Mutating a minibinder against an inositol-polyphosphate 5-phosphatase

The target was inositol-polyphosphate 5-phosphatase from Oppiella nova, possibly a single domain of it: MCVLMSSVKALLVTANVGSLFAAAEDNSEPLLLSWIARFKDTLLSLRPQFVALHCQEVGGKSEVESRRTPPFVRALLNAFSEQDFPSARLFVDQLLSRDDAFTALANAYFVHKSLAENAFIFNFKEQRFESVGGREVHSGDIEDNAFKDKRKFPQHFFPQCQWSRKGFMRTRWRLREGVAFDLINVHL

The starting binder had 64 residues: RVFIFKDDDVYVVIVRVDDDDEKRYIIVLAPEKKGDSPNFGAAVLELSDDPDELKIYDLERFES

Structure prediction before any mutation:
């Protein structure tokens, strides 16, 4: 072992998952699971220490499809826990009742045990980095959560879409001394 | 500084902001086209002990 702690490998993923939620049958859960299984294969071959998964159209287009969101989140958590990612932060916007704020964005972040103690997430309210330990899932109304900056784009940017869900969700991370990363999930 | 490159259906945009005490990178993976079909994009970042050095690869290079 010649180079100890000299680099950090991070995997950043963007995925529009609306089609995974649109399956009509009760047995359609396999589409979500097979998508997650492909993720596990990538983790085994790449072996990243940090994974950022930015998803758009989480929960599909209807309340029926949105019922698949909790199983989707649970399957993700299980898959990463099986691969030695004990720390996680998930921010899942499911505020369906607020047309002026709802984006259907989900930001999921997983930290490998080898990077534990060196991963920090920024608190935008307190303006400081805080350590990341354990798993925290924030789902539903996340408007007041201090660890993300979420905004829906103005509706007039998308005149052909009556109820646009387009916007962004930003988090800020430190994975190594001297450098920080704003990671932005965007749906245009 | 702004670095923009395209990998298949995904644009990767990186903006570096130099603060007094800490370098900051703003990173966006943006799909090129609207997703009636599955949209998937990935990038791999390697962070060295030099905060001015950031290496970025597309995922296809790591899957082969």
């Amino acid at each position: 072992m010649c180079v100890l702690m000299s680099s950090v490998k991070a995997l950043l993923v963007t995925a529009n998952v609306g089609s995974l939620f649109a399956a009509a049958e009760d047995n359609s859960e396999p589409l979500l699971l097979s998508w997650i299984a492909r993720f596990k294969d990538t983790l085994l071959s790449l072996r990243p220490q940090f994974v950022a998964l930015h998803c758009q159209e989480v929960g599909g287009k209807s309340e029926v499809e949105s019922r698949r969101t909790p199983p989707f989140v649970r399957a993700l958590l299980n898959a990463f826990s099986e691969q030695d990612f004990p720390s996680a932060r998930l921010f899942v916007d499911q505020l369906l009742s607020r047309d002026d704020a709802f984006t259907a964005l989900a930001n999921a972040y997983f930290v490998h045990k080898s990077l534990a103690e060196n991963a920090f997430i920024f608190n935008f309210k307190e303006q400081r980095f805080e350590s990341v330990g354990g798993r925290e899932v924030h789902s539903g109304d996340i408007e007041d959560n201090a660890f993300k900056d979420k905004r829906k784009f103005p509706q007039h940017f998308f005149p052909q879409c009556q109820w646009s869900r387009k916007g962004f969700m930003r988090t800020r991370w430190r994975l190594r001394e001297g450098v920080a990363f704003d990671l932005i999930n965007v749906h245009l | 500084r702004v670095f923009i490159f395209k990998d298949d259906d995904v644009y990767v945009v990186i903006v570096r902001v130099d603060d007094d005490d800490e370098k900051r990178y703003i990173i966006v993976l943006a799909p090129e086209k609207k997703g009636d079909s599955p949209n998937f994009g990935a990038a791999v970042l390697e962070l060295s002990d030099d905060p001015d050095e950031l290496k970025i690869y597309d995922l296809e290079r790591f899957e082969s």

The site was built around two target strands. The binder's third strand paired with target Ala180 to Ile184, and its fourth with target Val8 to Thr14, while its fifth lay against the target helix bearing Thr42 and Leu46. Nothing was measured in a laboratory; every structure and outcome was a computer prediction. Each trial mutated the current lead, the best binder so far.

Trial 1 changed isoleucine 26 to valine, isoleucine 27 to lysine and aspartate 49 to tyrosine, which was predicted to be highly detrimental to binding. No reliable bound structure emerged. Binder Ile27 had rested against target Phe181 and Leu183, so a charge in that oily patch was a plausible cause, though not one tested alone.

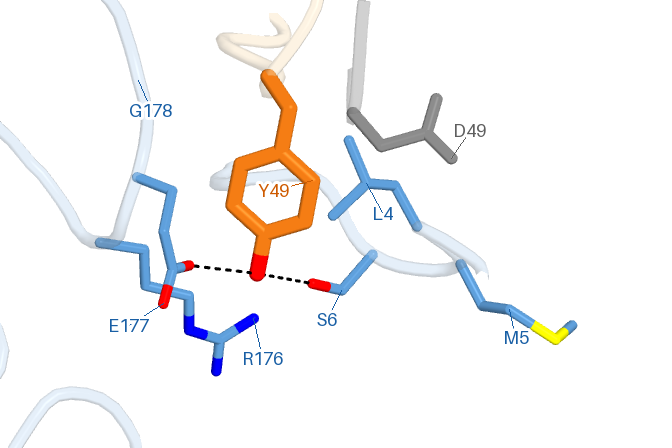
Aspartate 49 to tyrosine near target Ser6 and Arg176, with the old side chain gray, the new orange and target residues blue. Each close-up shows one of several predicted models, with close polar atoms joined by dashes; the discussion ignores those that don't recur across predictions.

Trial 2, arginine 24 to alanine with leucine 29 to phenylalanine, was computationally classed as affinity-reducing. Binder Phe29 kept target Leu12 and Thr14 and added Val13, but Ala24 could not replace arginine's salt bridge to target Asp182. Binder Glu22 also lost its bridge to target Arg174, so missing charge pairs may have outweighed the extra packing.

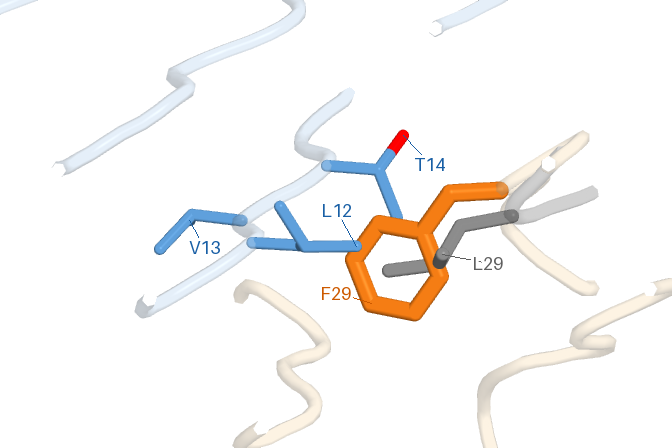
Leucine 29 to phenylalanine beside target Leu12, Val13 and Thr14.

Trial 3 changed proline 31 to glutamine, and in silico affinity improved. This third-strand position went from grazing target Gln56 to grazing Thr14 and Ala15, while binder Asn39 lost a backbone hydrogen bond to target Asn16. The contacts did not explain the gain, though proline generally suits strands poorly. This became the current lead.

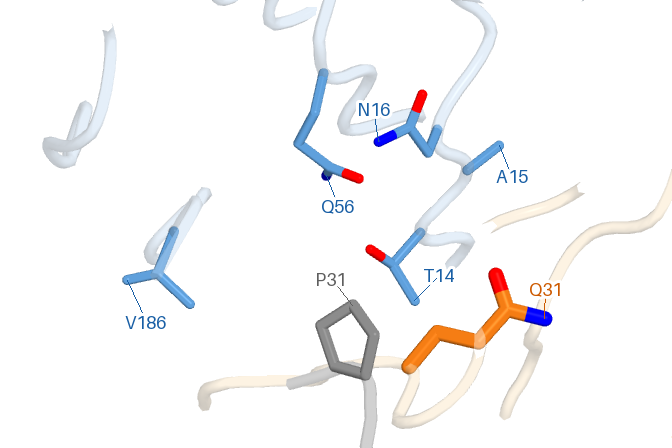
Proline 31 to glutamine near target Thr14, Ala15 and Gln56.

Given leucine 45 to aspartate and phenylalanine 62 to methionine, the trial 4 variant was expected to fall far short of the current lead. Binder Asp45 formed a salt bridge with target Lys9 but gave up leucine's backbone bond to target Ala10 and contact with Leu12. Binder position 62 shifted from target Leu46 to Thr42. Aspartate, a poor strand former, probably loosened the pairing, since binder Ala43 lost its backbone bond too.

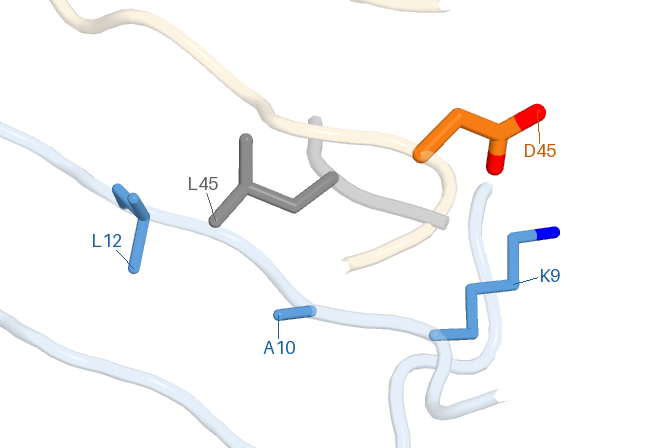
Leucine 45 to aspartate beside target Lys9, Ala10 and Leu12.

In trial 5 the change was aspartate 7 to lysine, and the computed verdict was neutral for binding. Neither side chain made lasting contact with the target from the binder's first strand, and the mutation was dropped.

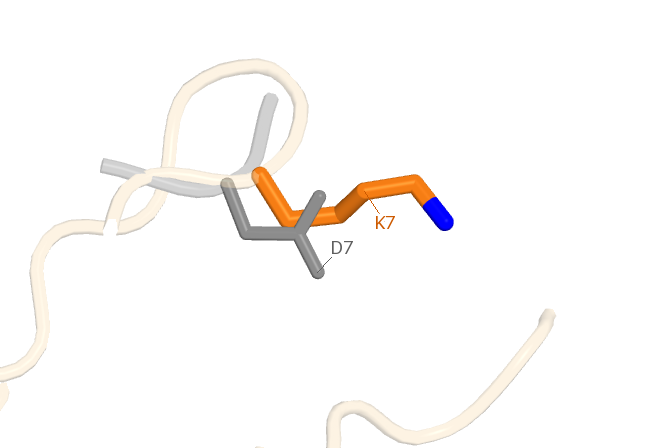
Aspartate 7 to lysine, with no target residue close enough to draw.

When trial 6 introduced glutamate 22 to aspartate and tyrosine 25 to tryptophan, the modelled complex was tighter. Binder Trp25 kept the backbone bonds to target Ala180 and Asp182, and its larger ring may have suited target Phe181. Yet the shorter binder Asp22 lost the bridge to target Arg174, and binder Lys23 lost its backbone pairing, so the contacts offered no clear explanation. Both mutations were kept.

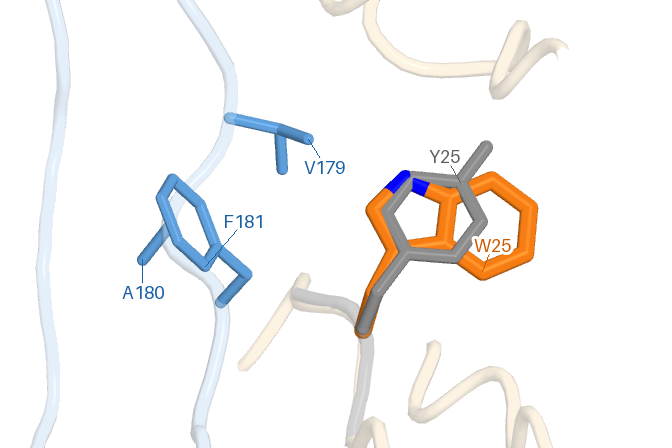
Tyrosine 25 to tryptophan beside target Val179, Ala180 and Phe181.

Trial 7 combined leucine 45 to tyrosine, leucine 47 to phenylalanine and glutamate 63 to aspartate, and was predicted to be very harmful to binding. Both fourth-strand aromatics kept their backbone bonds, binder Phe47 added target Ala10 and Leu175, and position 63 still only brushed target Arg38. These contacts did not account for the loss, though the rings may have crowded the paired strands.

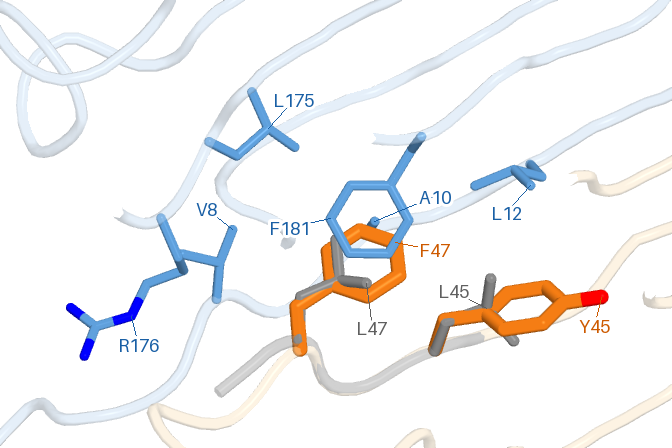
Leucine 45 to tyrosine and leucine 47 to phenylalanine among target Ala10, Leu12, Leu175 and Phe181.

Trial 8, valine 44 to leucine with glutamate 63 to lysine, was classed as neutral for predicted affinity. Binder Leu44 kept target Lys9 and exchanged Leu46 for Leu11, seemingly an even hydrophobic trade. Binder position 63 lost its faint contact with target Arg38. Neither mutation was kept.

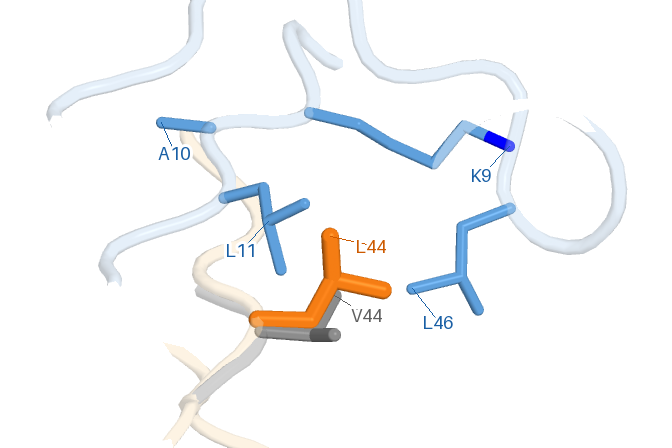
Valine 44 to leucine among target Lys9, Leu11 and Leu46.

For trial 9, proline 38 to methionine, glutamate 46 to tyrosine and serine 64 to glutamine, the computed verdict was neutral. In its loop, binder Met38 still touched target Trp35 but lost the hydrogen bond to it and swapped target Leu20 for Ser34. Binder Ser37 took over the lost contacts, perhaps compensating. Binder Tyr46 reached target Lys9, and Gln64 stayed peripheral. The current lead stood.

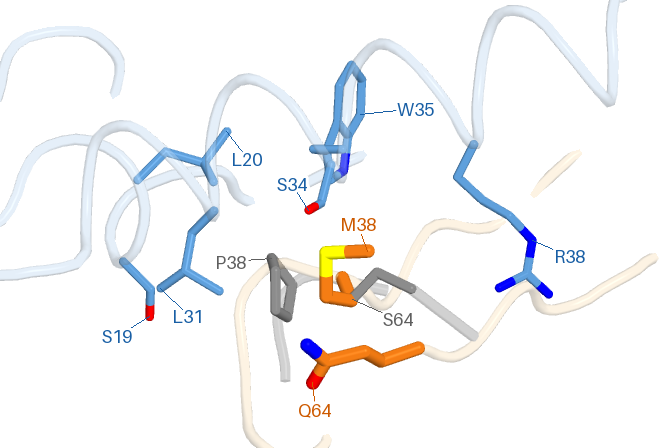
Proline 38 to methionine and serine 64 to glutamine near target Leu20, Ser34, Trp35 and Arg38.

When trial 10 introduced arginine 24 to isoleucine and leucine 29 to tyrosine, the modelled complex was much weaker. Binder Ile24 touched target Phe181 but forfeited the Asp182 salt bridge, while binder Tyr29 lost leucine's fit against target Leu12, Val13 and Thr14. As in trial 2, either position could have been responsible.

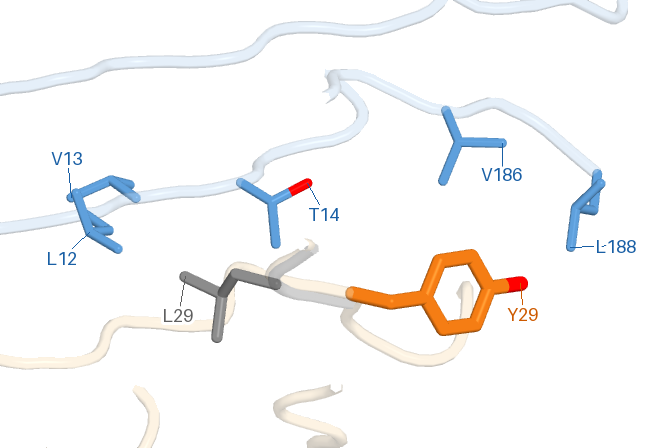
Leucine 29 to tyrosine near target Leu12, Thr14 and Val186.

Trial 11 made valine 44 to leucine alone, and in silico affinity was on par with the current lead. The longer side chain again traded target Leu46 for Leu11, one oily partner for another, and was not retained.

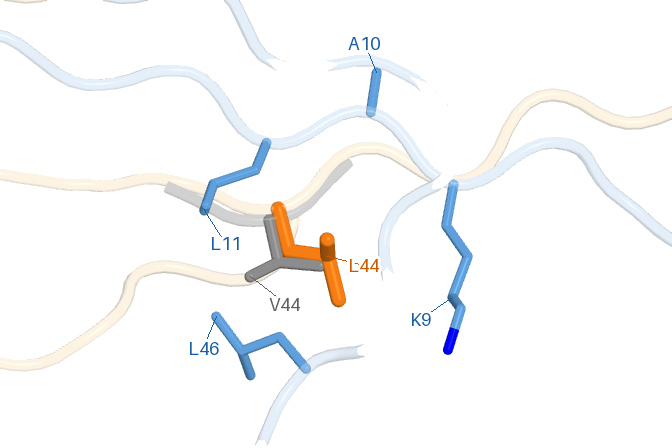
Valine 44 to leucine beside target Lys9, Leu11 and Leu46.

Given valine 44 to leucine, serine 48 to threonine and serine 64 to valine, the trial 12 variant was expected to surpass the current lead. Binder Val64 settled against target Trp35 and Arg38, which serine had only skimmed, while Leu44 and Thr48 made light contact. Binder Gln31 also gained a hydrogen bond to the backbone of target Thr14. Since Leu44 alone had been neutral, the gain presumably needed a serine replacement, perhaps the new nonpolar contact with the helix. All three were kept.

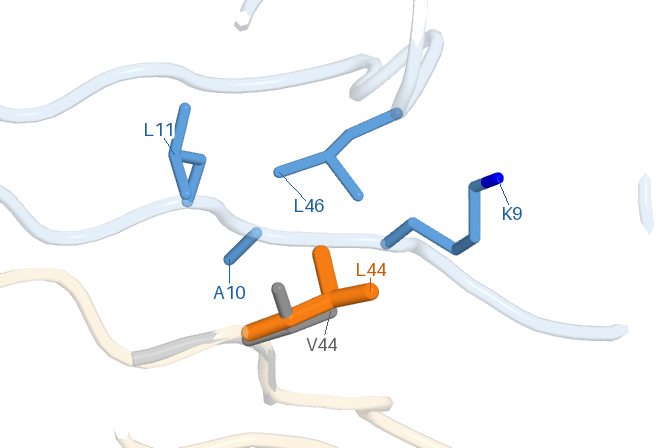
Valine 44 to leucine near target Ala10, Leu11 and Leu46.

Trial 13 changed arginine 1 to methionine, glutamine 31 to tyrosine and glutamate 60 to proline, with a detrimental effect on predicted binding. Binder Tyr31 lost glutamine's hydrogen bond to target Thr14, a possible cause. Binder positions 1 and 60 made no stable target contact before or after, although proline could have distorted the fifth strand.

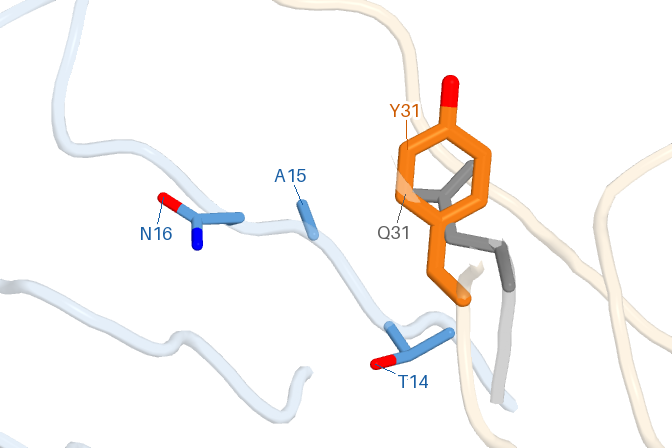
Glutamine 31 to tyrosine beside target Thr14, Ala15 and Asn16.

Trial 14, glutamine 31 to tyrosine with leucine 45 to valine, was computationally classed as affinity-reducing. The hydrogen bond from binder position 31 to target Thr14 vanished again, while binder Val45 kept its hold on target Ala10 and Leu12. This variant could not separate the two effects.

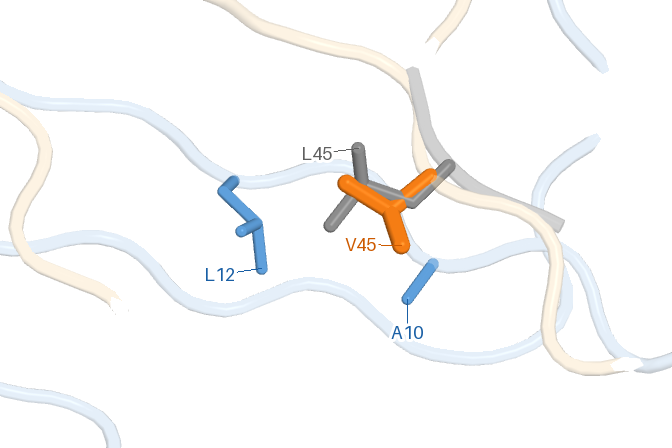
Leucine 45 to valine beside target Ala10 and Leu12.

In trial 15 the only change was leucine 45 to valine, and the computed verdict was destabilizing for binding. Local contacts survived, but binder Gln31, Phe40 and Pro51 lost interactions with target Thr14, Arg38 and Val179, respectively. Leucine's particular reach and shape may have helped seat the whole binder. Valine thus sufficed for a loss, leaving the role of binder Tyr31 uncertain.

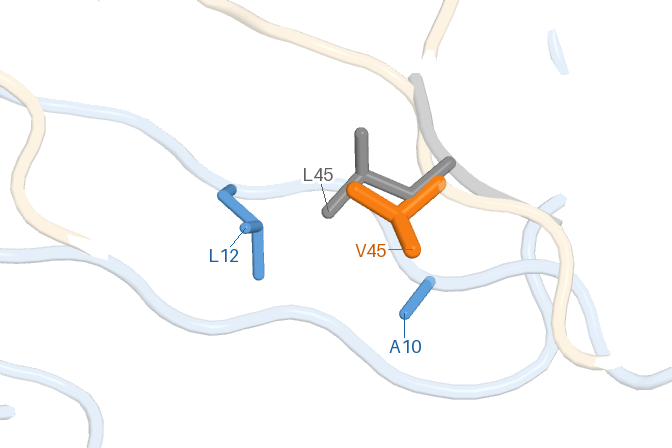
Leucine 45 to valine with target Ala10 and Leu12.

When trial 16 introduced aspartate 36 to glutamate, the modelled complex was about as tight as before. This binder loop residue bonded to target Ser19 through its backbone, so side-chain length probably mattered little. Aspartate stayed.

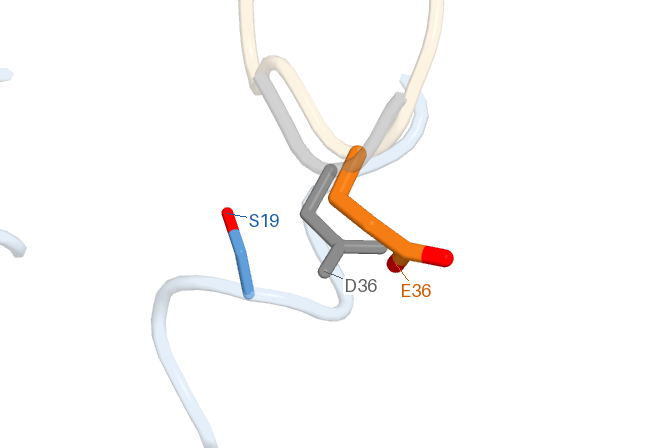
Aspartate 36 to glutamate beside target Ser19.

Trial 17 combined asparagine 39 to aspartate, alanine 42 to valine and phenylalanine 62 to isoleucine, and was predicted to benefit binding. Binder Val42 nestled against target Leu11 and Val13, which alanine had scarcely reached. Binder Asp39 remained marginal, and Ile62 kept target Arg38 and Thr42. Valine, hydrophobic and at home in strands, offered the likeliest explanation but was not isolated. All three entered the current lead.

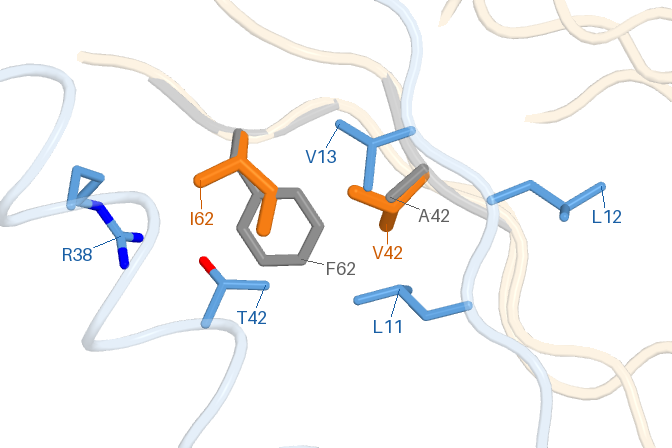
Alanine 42 to valine and phenylalanine 62 to isoleucine near target Leu11, Val13, Arg38 and Thr42.

Given leucine 29 to methionine, valine 42 to leucine and isoleucine 62 to proline, the trial 18 variant was expected to bind less well than the current lead. Binder Leu42 added target Thr42, but binder Met29 lost target Val13, and binder Pro62 largely left the helix. Neighbouring binder Glu63 and Val64 also lost helix contacts, suggesting that proline had disturbed the chain's end.

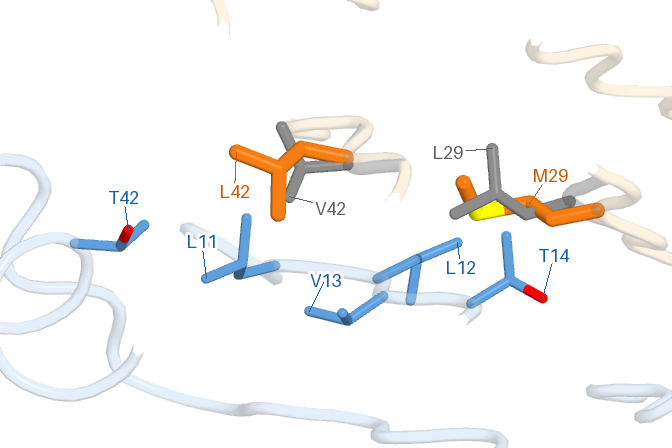
Leucine 29 to methionine and valine 42 to leucine among target Leu11, Leu12, Val13 and Thr42.

The best design came from trial 17 and was predicted to bind far better than the start: RVFIFKDDDVYVVIVRVDDDDDKRWIIVLAQEKKGDSPDFGVALLELTDDPDELKIYDLERIEV

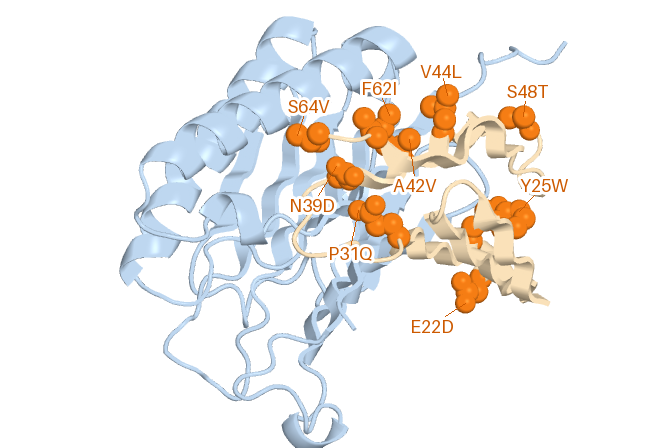
The final complex, with the target pale blue, the binder pale orange and side chains that differ from the start as orange spheres.

The predictions favored a binder that paired its backbone with both target strands and covered them with hydrophobic side chains. Binder Trp25 and Leu47 met target Phe181; binder Ile27, Leu29 and Leu45 gathered on target Leu12; and binder Val42 covered target Leu11 and Val13. Nonpolar binder Phe40, Ile62 and Val64 lined the helix. Among polar residues, the favored design placed binder Arg24 opposite target Asp182 and binder Gln31 at the backbone of target Thr14.

Single mutations supported glutamine over proline at binder position 31 and leucine over valine at 45. With less certainty, because the mutations came in groups, the predictions argued against charges at 27 or 45, aromatic rings at 29, 45 or 47, removal of Arg24, and proline in the fifth strand.